Mutating a minibinder against a Streptomyces ASCH domain-containing protein

Target, an ASCH domain-containing protein: MPELAPAVRGLTVKQPWPWALLQPGGKNIENRTWPIPPALLGATVLLHAGQKVDRDALSDPRITALPDVPDLDDFVTGAIVAYGRLAECHEEKGGCCAPWGDPTVLDPIFHWQIADLRAIEPIPYTGSLSLWHPRPDLDLSFLSHTLPKEEDSRVDEHRH

Starting minibinder: GPRNHKATFSPPSGDSDAEKRGMRELYELLLRLPVVTLDIVERDLREMAAEFGFSADDFTVIQDDGVIRVFFREPDGSLDPAADPVIAIQLN

Here is the predicted structure of the unmutated complex.
Amino acid sequence: MPELAPAVRGLTVKQPWPWALLQPGGKNIENRTWPIPPALLGATVLLHAGQKVDRDALSDPRITALPDVPDLDDFVTGAIVAYGRLAECHEEKGGCCAPWGDPTVLDPIFHWQIADLRAIEPIPYTGSLSLWHPRPDLDLSFLSHTLPKEEDSRVDEHRH
Amino acid sequence: GPRNHKATFSPPSGDSDAEKRGMRELYELLLRLPVVTLDIVERDLREMAAEFGFSADDFTVIQDDGVIRVFFREPDGSLDPAADPVIAIQLN
């Protein structure tokens, strides 16, 4: 049976981390204590900014080093802010993926790579635990285009 | 490997010592089982809660995408959508 479209899941992350994931040269690893389920490798993920802000993260040197960090009241919260692809997941070893990949201290840390992240006009939405299923009434037409790629993808096609 | 599943353990800070110990024992027990099902996790969670003196209702168990996950509830009884599970069990 052919697969017509990849699975779609939501993932809730507290600000400022979703903002950092969307910055050029910014956060490139999502840290979790659990791996991406193998069945969901390659799936589309909707990046959901949770209602609560991770206030301690506002003082994290990796965040403060980024330009134009929003003020606390200006972060988008409670909304789907982007989509991408669950491309790769590995258990942290030897300090890999620094600085955005956290080291293992007590619990194993898994580094998630979410590829081809593209920002969207925020969609107010309530998140759920884990990799959650979007409600059936969510309009996913913004996914009907090819997943976002760097702005020169059409240039590459013209050079064939 | 010799097990039919992989599992992770990550107790949230702020759990009582009884909850932390009981959940660690649950994790170790589940790692040893040849087969893990939702019913087994729920049963063994209740047994650990009784043994260590905490409420199994402080936790919720979900199964999706080939994984069983156990989450700790916030003190007000709510669930934090961004939380990591205390235990995640990848089923074979």

All structures and binding outcomes here were computed, and none was checked by experiment.

1. Once S10→L + V67→I + F71→Y was in the sequence, predicted affinity was about unchanged. Leucine, on the binder's first strand, still touched target T33 but lacked serine's hydrogen bond to target D107. I67 shifted from target P37 to P35, while Y71 kept an aromatic ring against target L129. The starting design remained the running best.

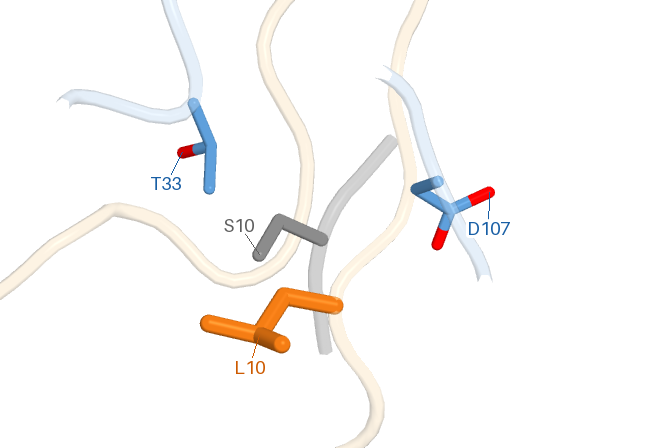
S10→L near target T33 and D107, with the old side chain gray, the new one orange and target residues blue. Each close-up shows one of several predicted models, with close polar atoms joined by dashes; some don't hold up in repeat predictions, and the text doesn't count them.

2. Relative to the running best, S10→N + P81→D seemed to disfavor complex formation in the model. N10 lost the hydrogen bond to target D107, although the previous candidate had done so without a net penalty. D81 kept proline's loop contacts with target T12, G127 and S128, but a charged, more flexible residue may have suited that uncharged patch less well.

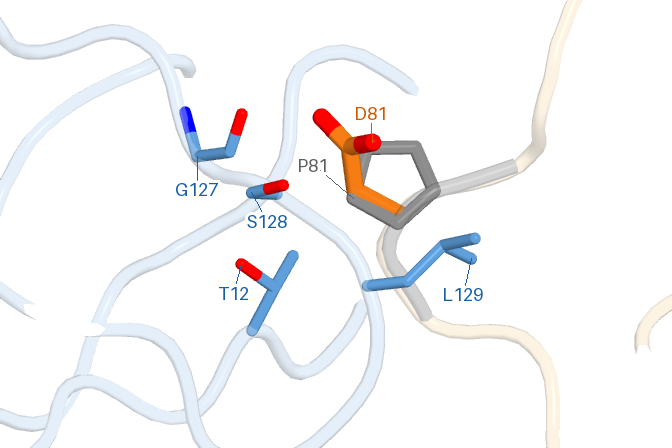
P81→D beside target T12, G127, S128 and L129.

3. The affinity prediction for D65→E + Q90→E was a steep decline from the running best. In its loop, E65 preserved the salt bridge to target R9 and the contacts with P37 and L40. On the fourth strand, E90 only grazed target P38, where glutamine had rested. Binder D84 also lost its hydrogen bonding to target T33, suggesting a wider disturbance that could not be assigned to either mutation.

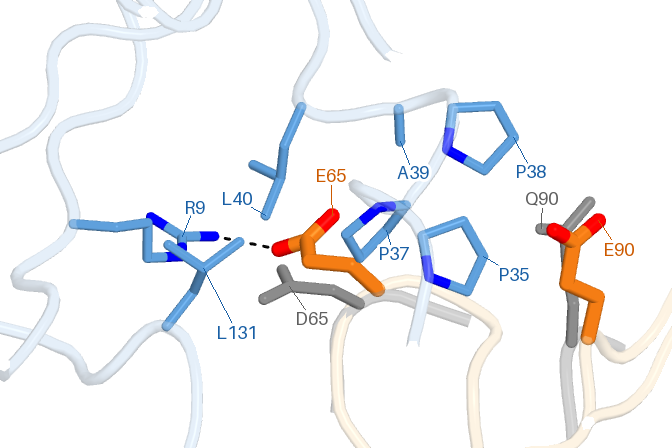
D65→E + Q90→E among target R9, P35, P37, P38, A39, L40 and L131.

4. Applied to this binder, D64→E was predicted to be highly detrimental to binding. The aspartate, on the second strand, had hydrogen-bonded to target H133, and the candidate could not be placed reliably on the target. Glutamate has the same charge but is one carbon longer, so reach probably mattered here.

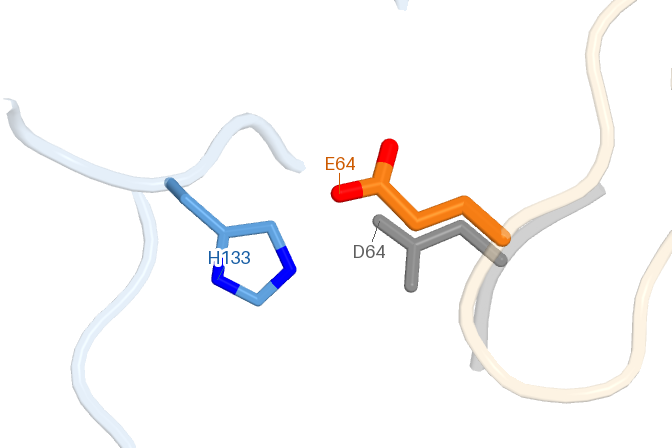
D64→E with target H133.

5. Introducing T8→Y into the binder increased its predicted affinity. On the first strand, threonine had hydrogen-bonded to the backbone of target T33 and touched F110. Tyrosine gave up that bond but lay against both P35 and F110, and its ring plausibly covered these nonpolar side chains better. Binder I62 also reached target L129. This candidate became the running best.

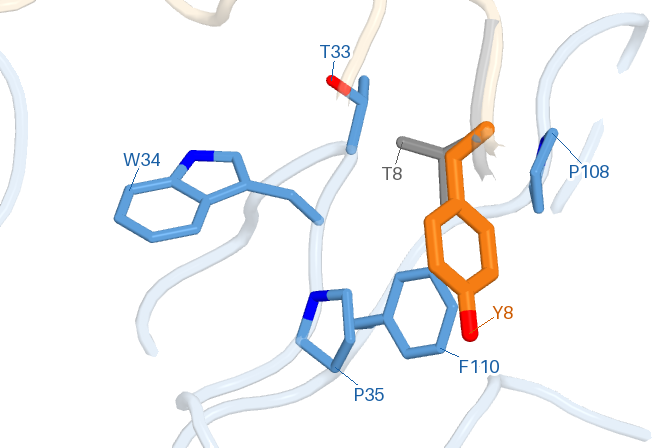
T8→Y among target T33, W34, P35, P108 and F110.

6. The D65→E + F71→V + A82→L candidate's predicted affinity was far lower than that of the running best. The original residues had met target R9, P37 and L40 (position 65), L129 (position 71), and T12 and K14 (position 82). No dependable complex emerged to show what replaced these contacts. D65→E had now featured in two large declines, though never alone.

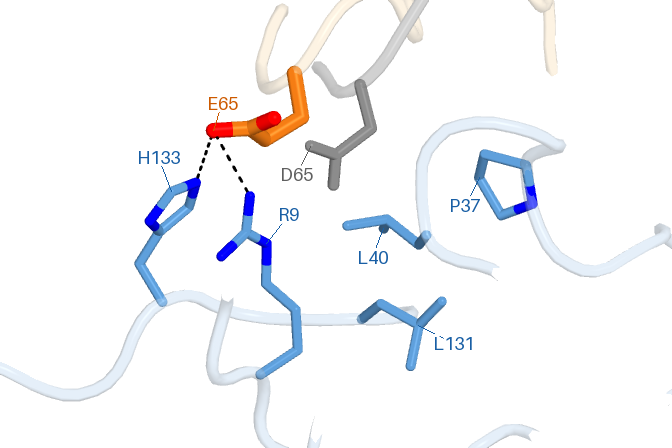
D65→E with target R9, P37, L40, L131 and H133.

7. With F71→V + A83→S + D84→L in place, computed affinity was much lower. V71 still touched target L129, and position 83 remained marginal to the interface. Loop residue D84 had hydrogen-bonded to target W34 and to the backbone and side chain of T33, whereas leucine merely leaned on target R32. Losing this polar network was a likely cause.

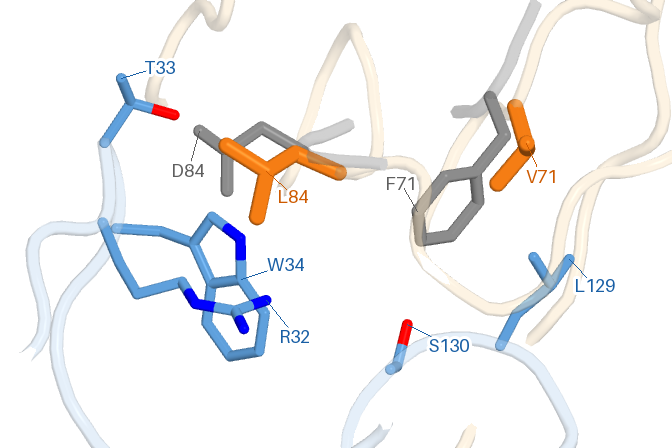
D84→L and F71→V near target R32, T33, W34, L129 and S130.

8. Against the running best, I62→T + D84→T + P85→I appeared to strongly disfavor the modelled complex. I85 maintained proline's contact with target W34, but T62 let go of target L129 and T84 held nothing consistently. Binder A82 also left target T12 and K14. Although polar, threonine apparently could not stand in for aspartate in this altered loop.

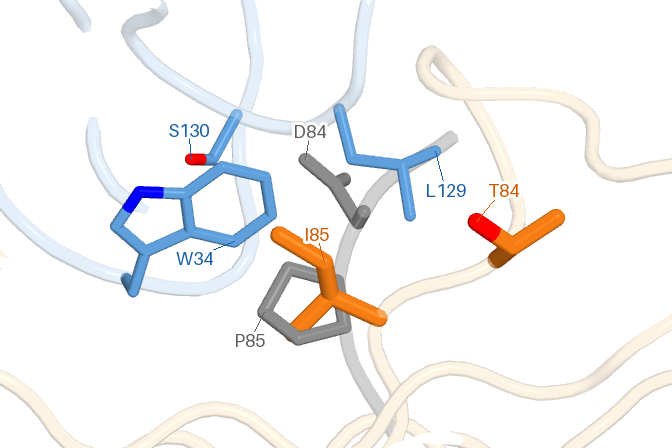
D84→T and P85→I near target W34, L129 and S130, with the old binder overlaid on the new pose.

9. For A82→S, the affinity prediction showed no real departure from the running best. Serine sat against target T12 and K14 just as alanine had. The loop seemed to have room for a hydroxyl but gained no hydrogen bond from it, and the mutation was not kept at this stage.

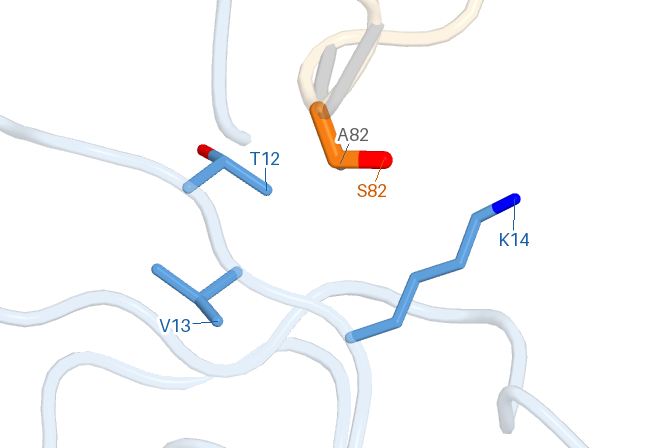
A82→S beside target T12, V13 and K14.

10. In this binder, L79→Y + P85→M + Q90→L was predicted to be detrimental to binding. Y79 stayed on target L129, and L90 moved from target P38 to P35. M85 kept target W34, reached S130 and formed a backbone hydrogen bond to T33. However, binder D84 lost hydrogen bonds to target T33 and W34, perhaps because the neighboring proline no longer held the loop in shape.

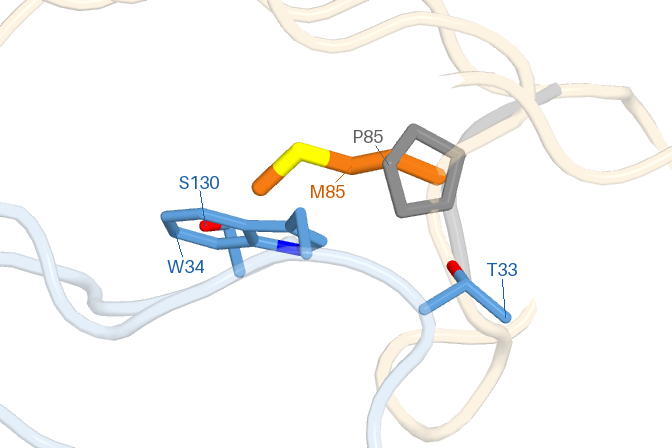
P85→M near target T33, W34 and S130.

11. Introducing I62→Y left predicted affinity essentially unchanged. From the second strand, tyrosine preserved isoleucine's contact with target L129 and added a hydrogen bond to S130. Such a bond can be worth little when it merely replaces bonds to water. The running best kept its isoleucine.

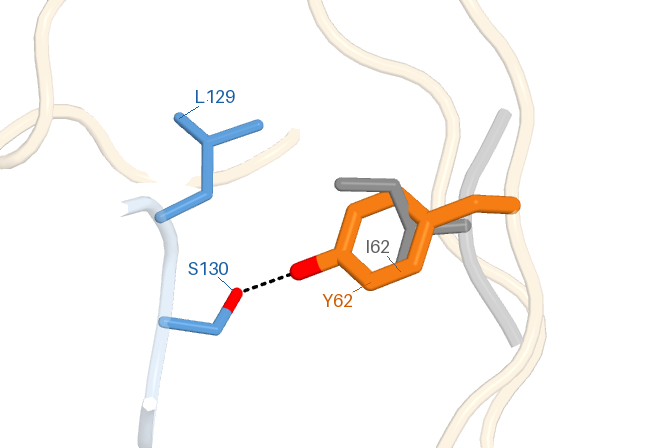
I62→Y beside target L129 and S130.

12. Compared with the running best, the A83→R + D84→S candidate had far lower modelled affinity. Alanine had brushed target R32, while arginine found no lasting partner. S84 hardly reached target R32 and T33 and made none of aspartate's hydrogen bonds. Removing a negative charge and adding a positive one near that target arginine may have compounded the loss.

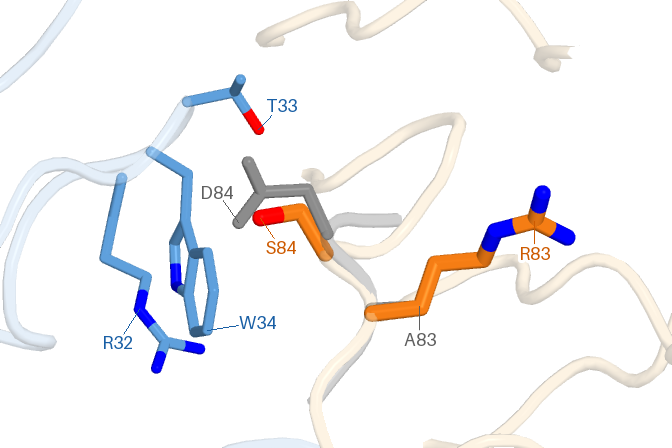
D84→S and A83→R near target R32, T33 and W34.

13. Once D65→Y was in the sequence, expected affinity was much lower, and the binder's placement became uncertain. Aspartate had paired with target R9 while fitting against P37 and L40. A neutral tyrosine could not supply that salt bridge, and its ring may also have been too bulky.

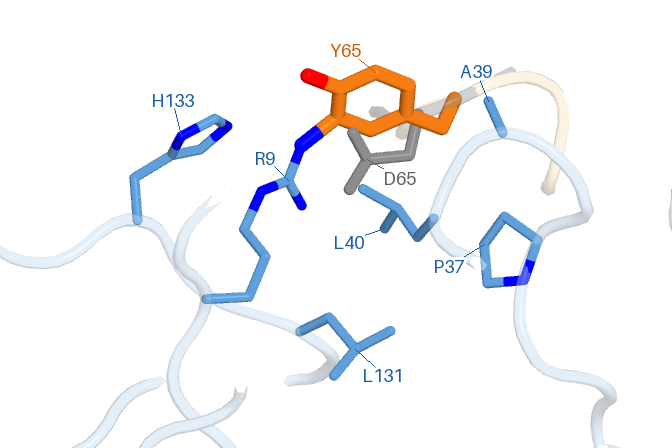
D65→Y with target R9, P37, A39, L40, L131 and H133.

14. Relative to the running best, Q90→K seemed to strongly disfavor binding in the model. Lysine still lay against target P38, while binder D84 lost its hydrogen bond to target W34 and binder R24 gained a salt bridge to target D107. These shifts did not readily explain so large a decline, though the added charge may have been unwelcome.

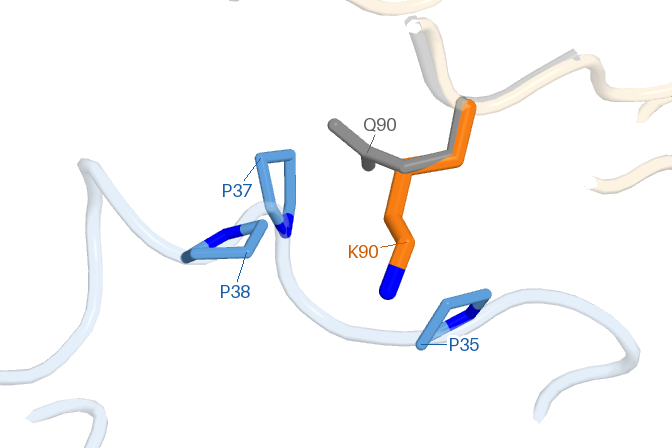
Q90→K near target P35, P37 and P38.

15. The affinity prediction for F71→K + P85→S + A88→M was a sharp decline, with no trustworthy bound arrangement. Binder F71 had covered target L129, while P85 had rested on target W34 and A88 had grazed it. Putting charged and polar side chains against these nonpolar surfaces was a plausible cause, although the mutations could not be separated.

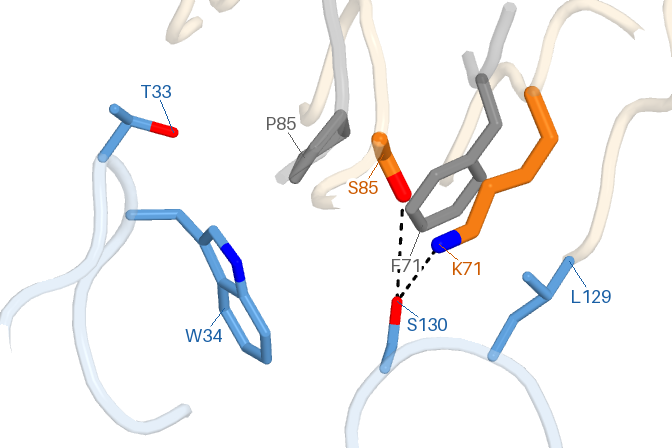
F71→K and P85→S with target T33, W34, L129 and S130.

16. Applied to this binder, F72→K + A82→S was predicted to be beneficial for binding. S82 retained target T12 and K14, and neither residue at position 72, on the third strand, steadily touched the target. Since A82→S alone had been neutral, the gain pointed to F72→K, alone or in combination, perhaps acting indirectly. A salt bridge joined binder R24 to target D107, but it had also appeared in poorer candidates. Both mutations entered the running best.

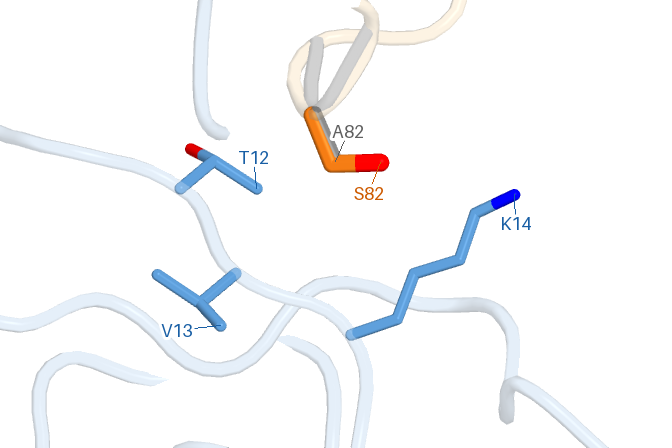
A82→S next to target T12, V13 and K14.

17. Introducing D80→E + P85→Y + Q90→N greatly decreased predicted affinity. Loop residue D80 had formed a salt bridge with target K14, whereas glutamate turned to target G50 and Q51. Y85 kept target W34 and hydrogen-bonded to S130, but N90 slipped off target P38. Binder P81 and S82 both left target T12, suggesting that the loop had been displaced.

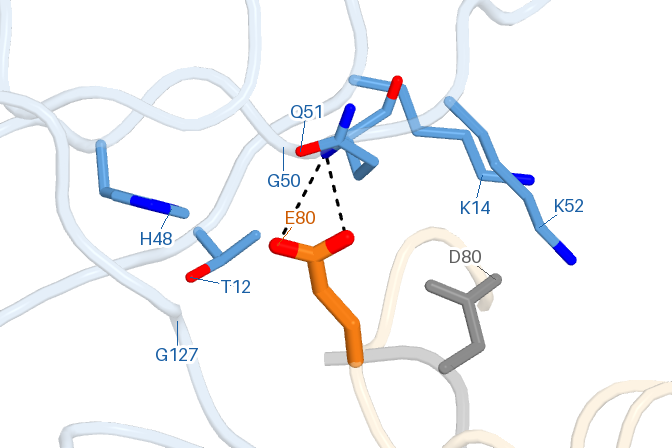
D80→E among target T12, K14, H48, G50, Q51, K52 and G127.

18. The S10→A + P34→T + R69→M candidate's predicted affinity was higher than that of the running best. A10 touched target D107 as well as T33, and binder position 34 stayed off the interface. On the third strand, M69 kept arginine's contacts with target W34 and S130, possibly suiting the tryptophan without the cost of burying a charge. No mutation was isolated, and all three were carried forward.

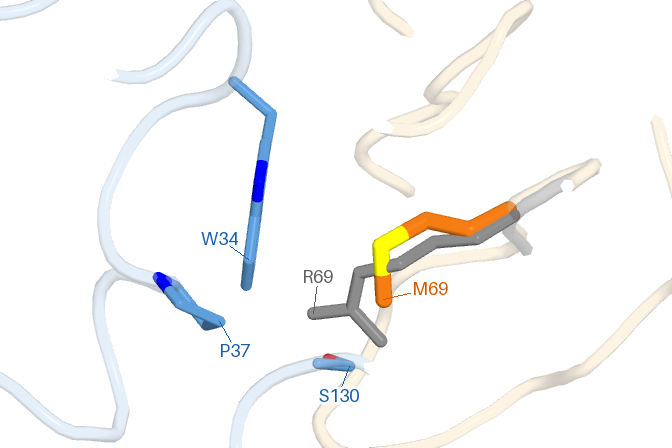
R69→M near target W34, P37 and S130.

That candidate was the best overall, combining T8→Y + S10→A + P34→T + R69→M + F72→K + A82→S. It had a confidently modelled interface and was predicted to bind far better than the starting design.

Final minibinder: GPRNHKAYFAPPSGDSDAEKRGMRELYELLLRLTVVTLDIVERDLREMAAEFGFSADDFTVIQDDGVIMVFKREPDGSLDPSADPVIAIQLN

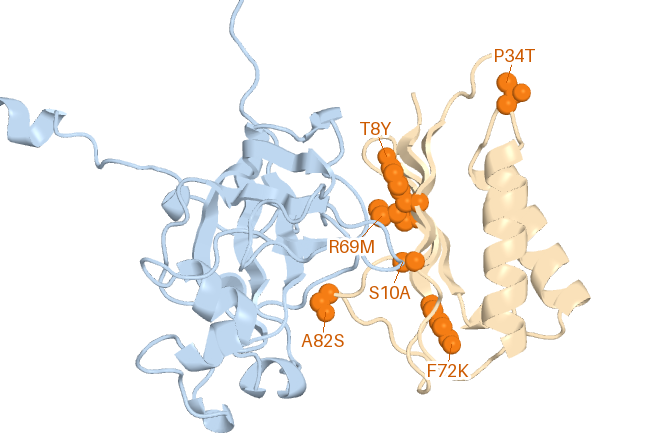
The whole final complex, with the target pale blue, the binder pale orange and side chains that differ from the start as orange spheres.

For this target, the predictions favored short acidic side chains at the polar contacts: binder D64 at target H133, D65 at R9, D80 at K14, and D84 at T33 and W34. The evidence was most direct for positions 64 and 65, since 80 and 84 were only changed alongside others.

Nonpolar surfaces favored tyrosine at binder position 8 against target P35, P108 and F110, with weaker support for an aromatic residue at 71 against target L129 and methionine at 69 against W34. The best design also kept small residues at binder positions 10 and 82, prolines at 81 and 85, glutamine at 90 against target P38, and lysine at 72, outside the interface. The predictions argued against lengthening or replacing the aspartates, removing those loop prolines, or substituting Q90, and a new hydrogen bond was not in itself enough to improve a design.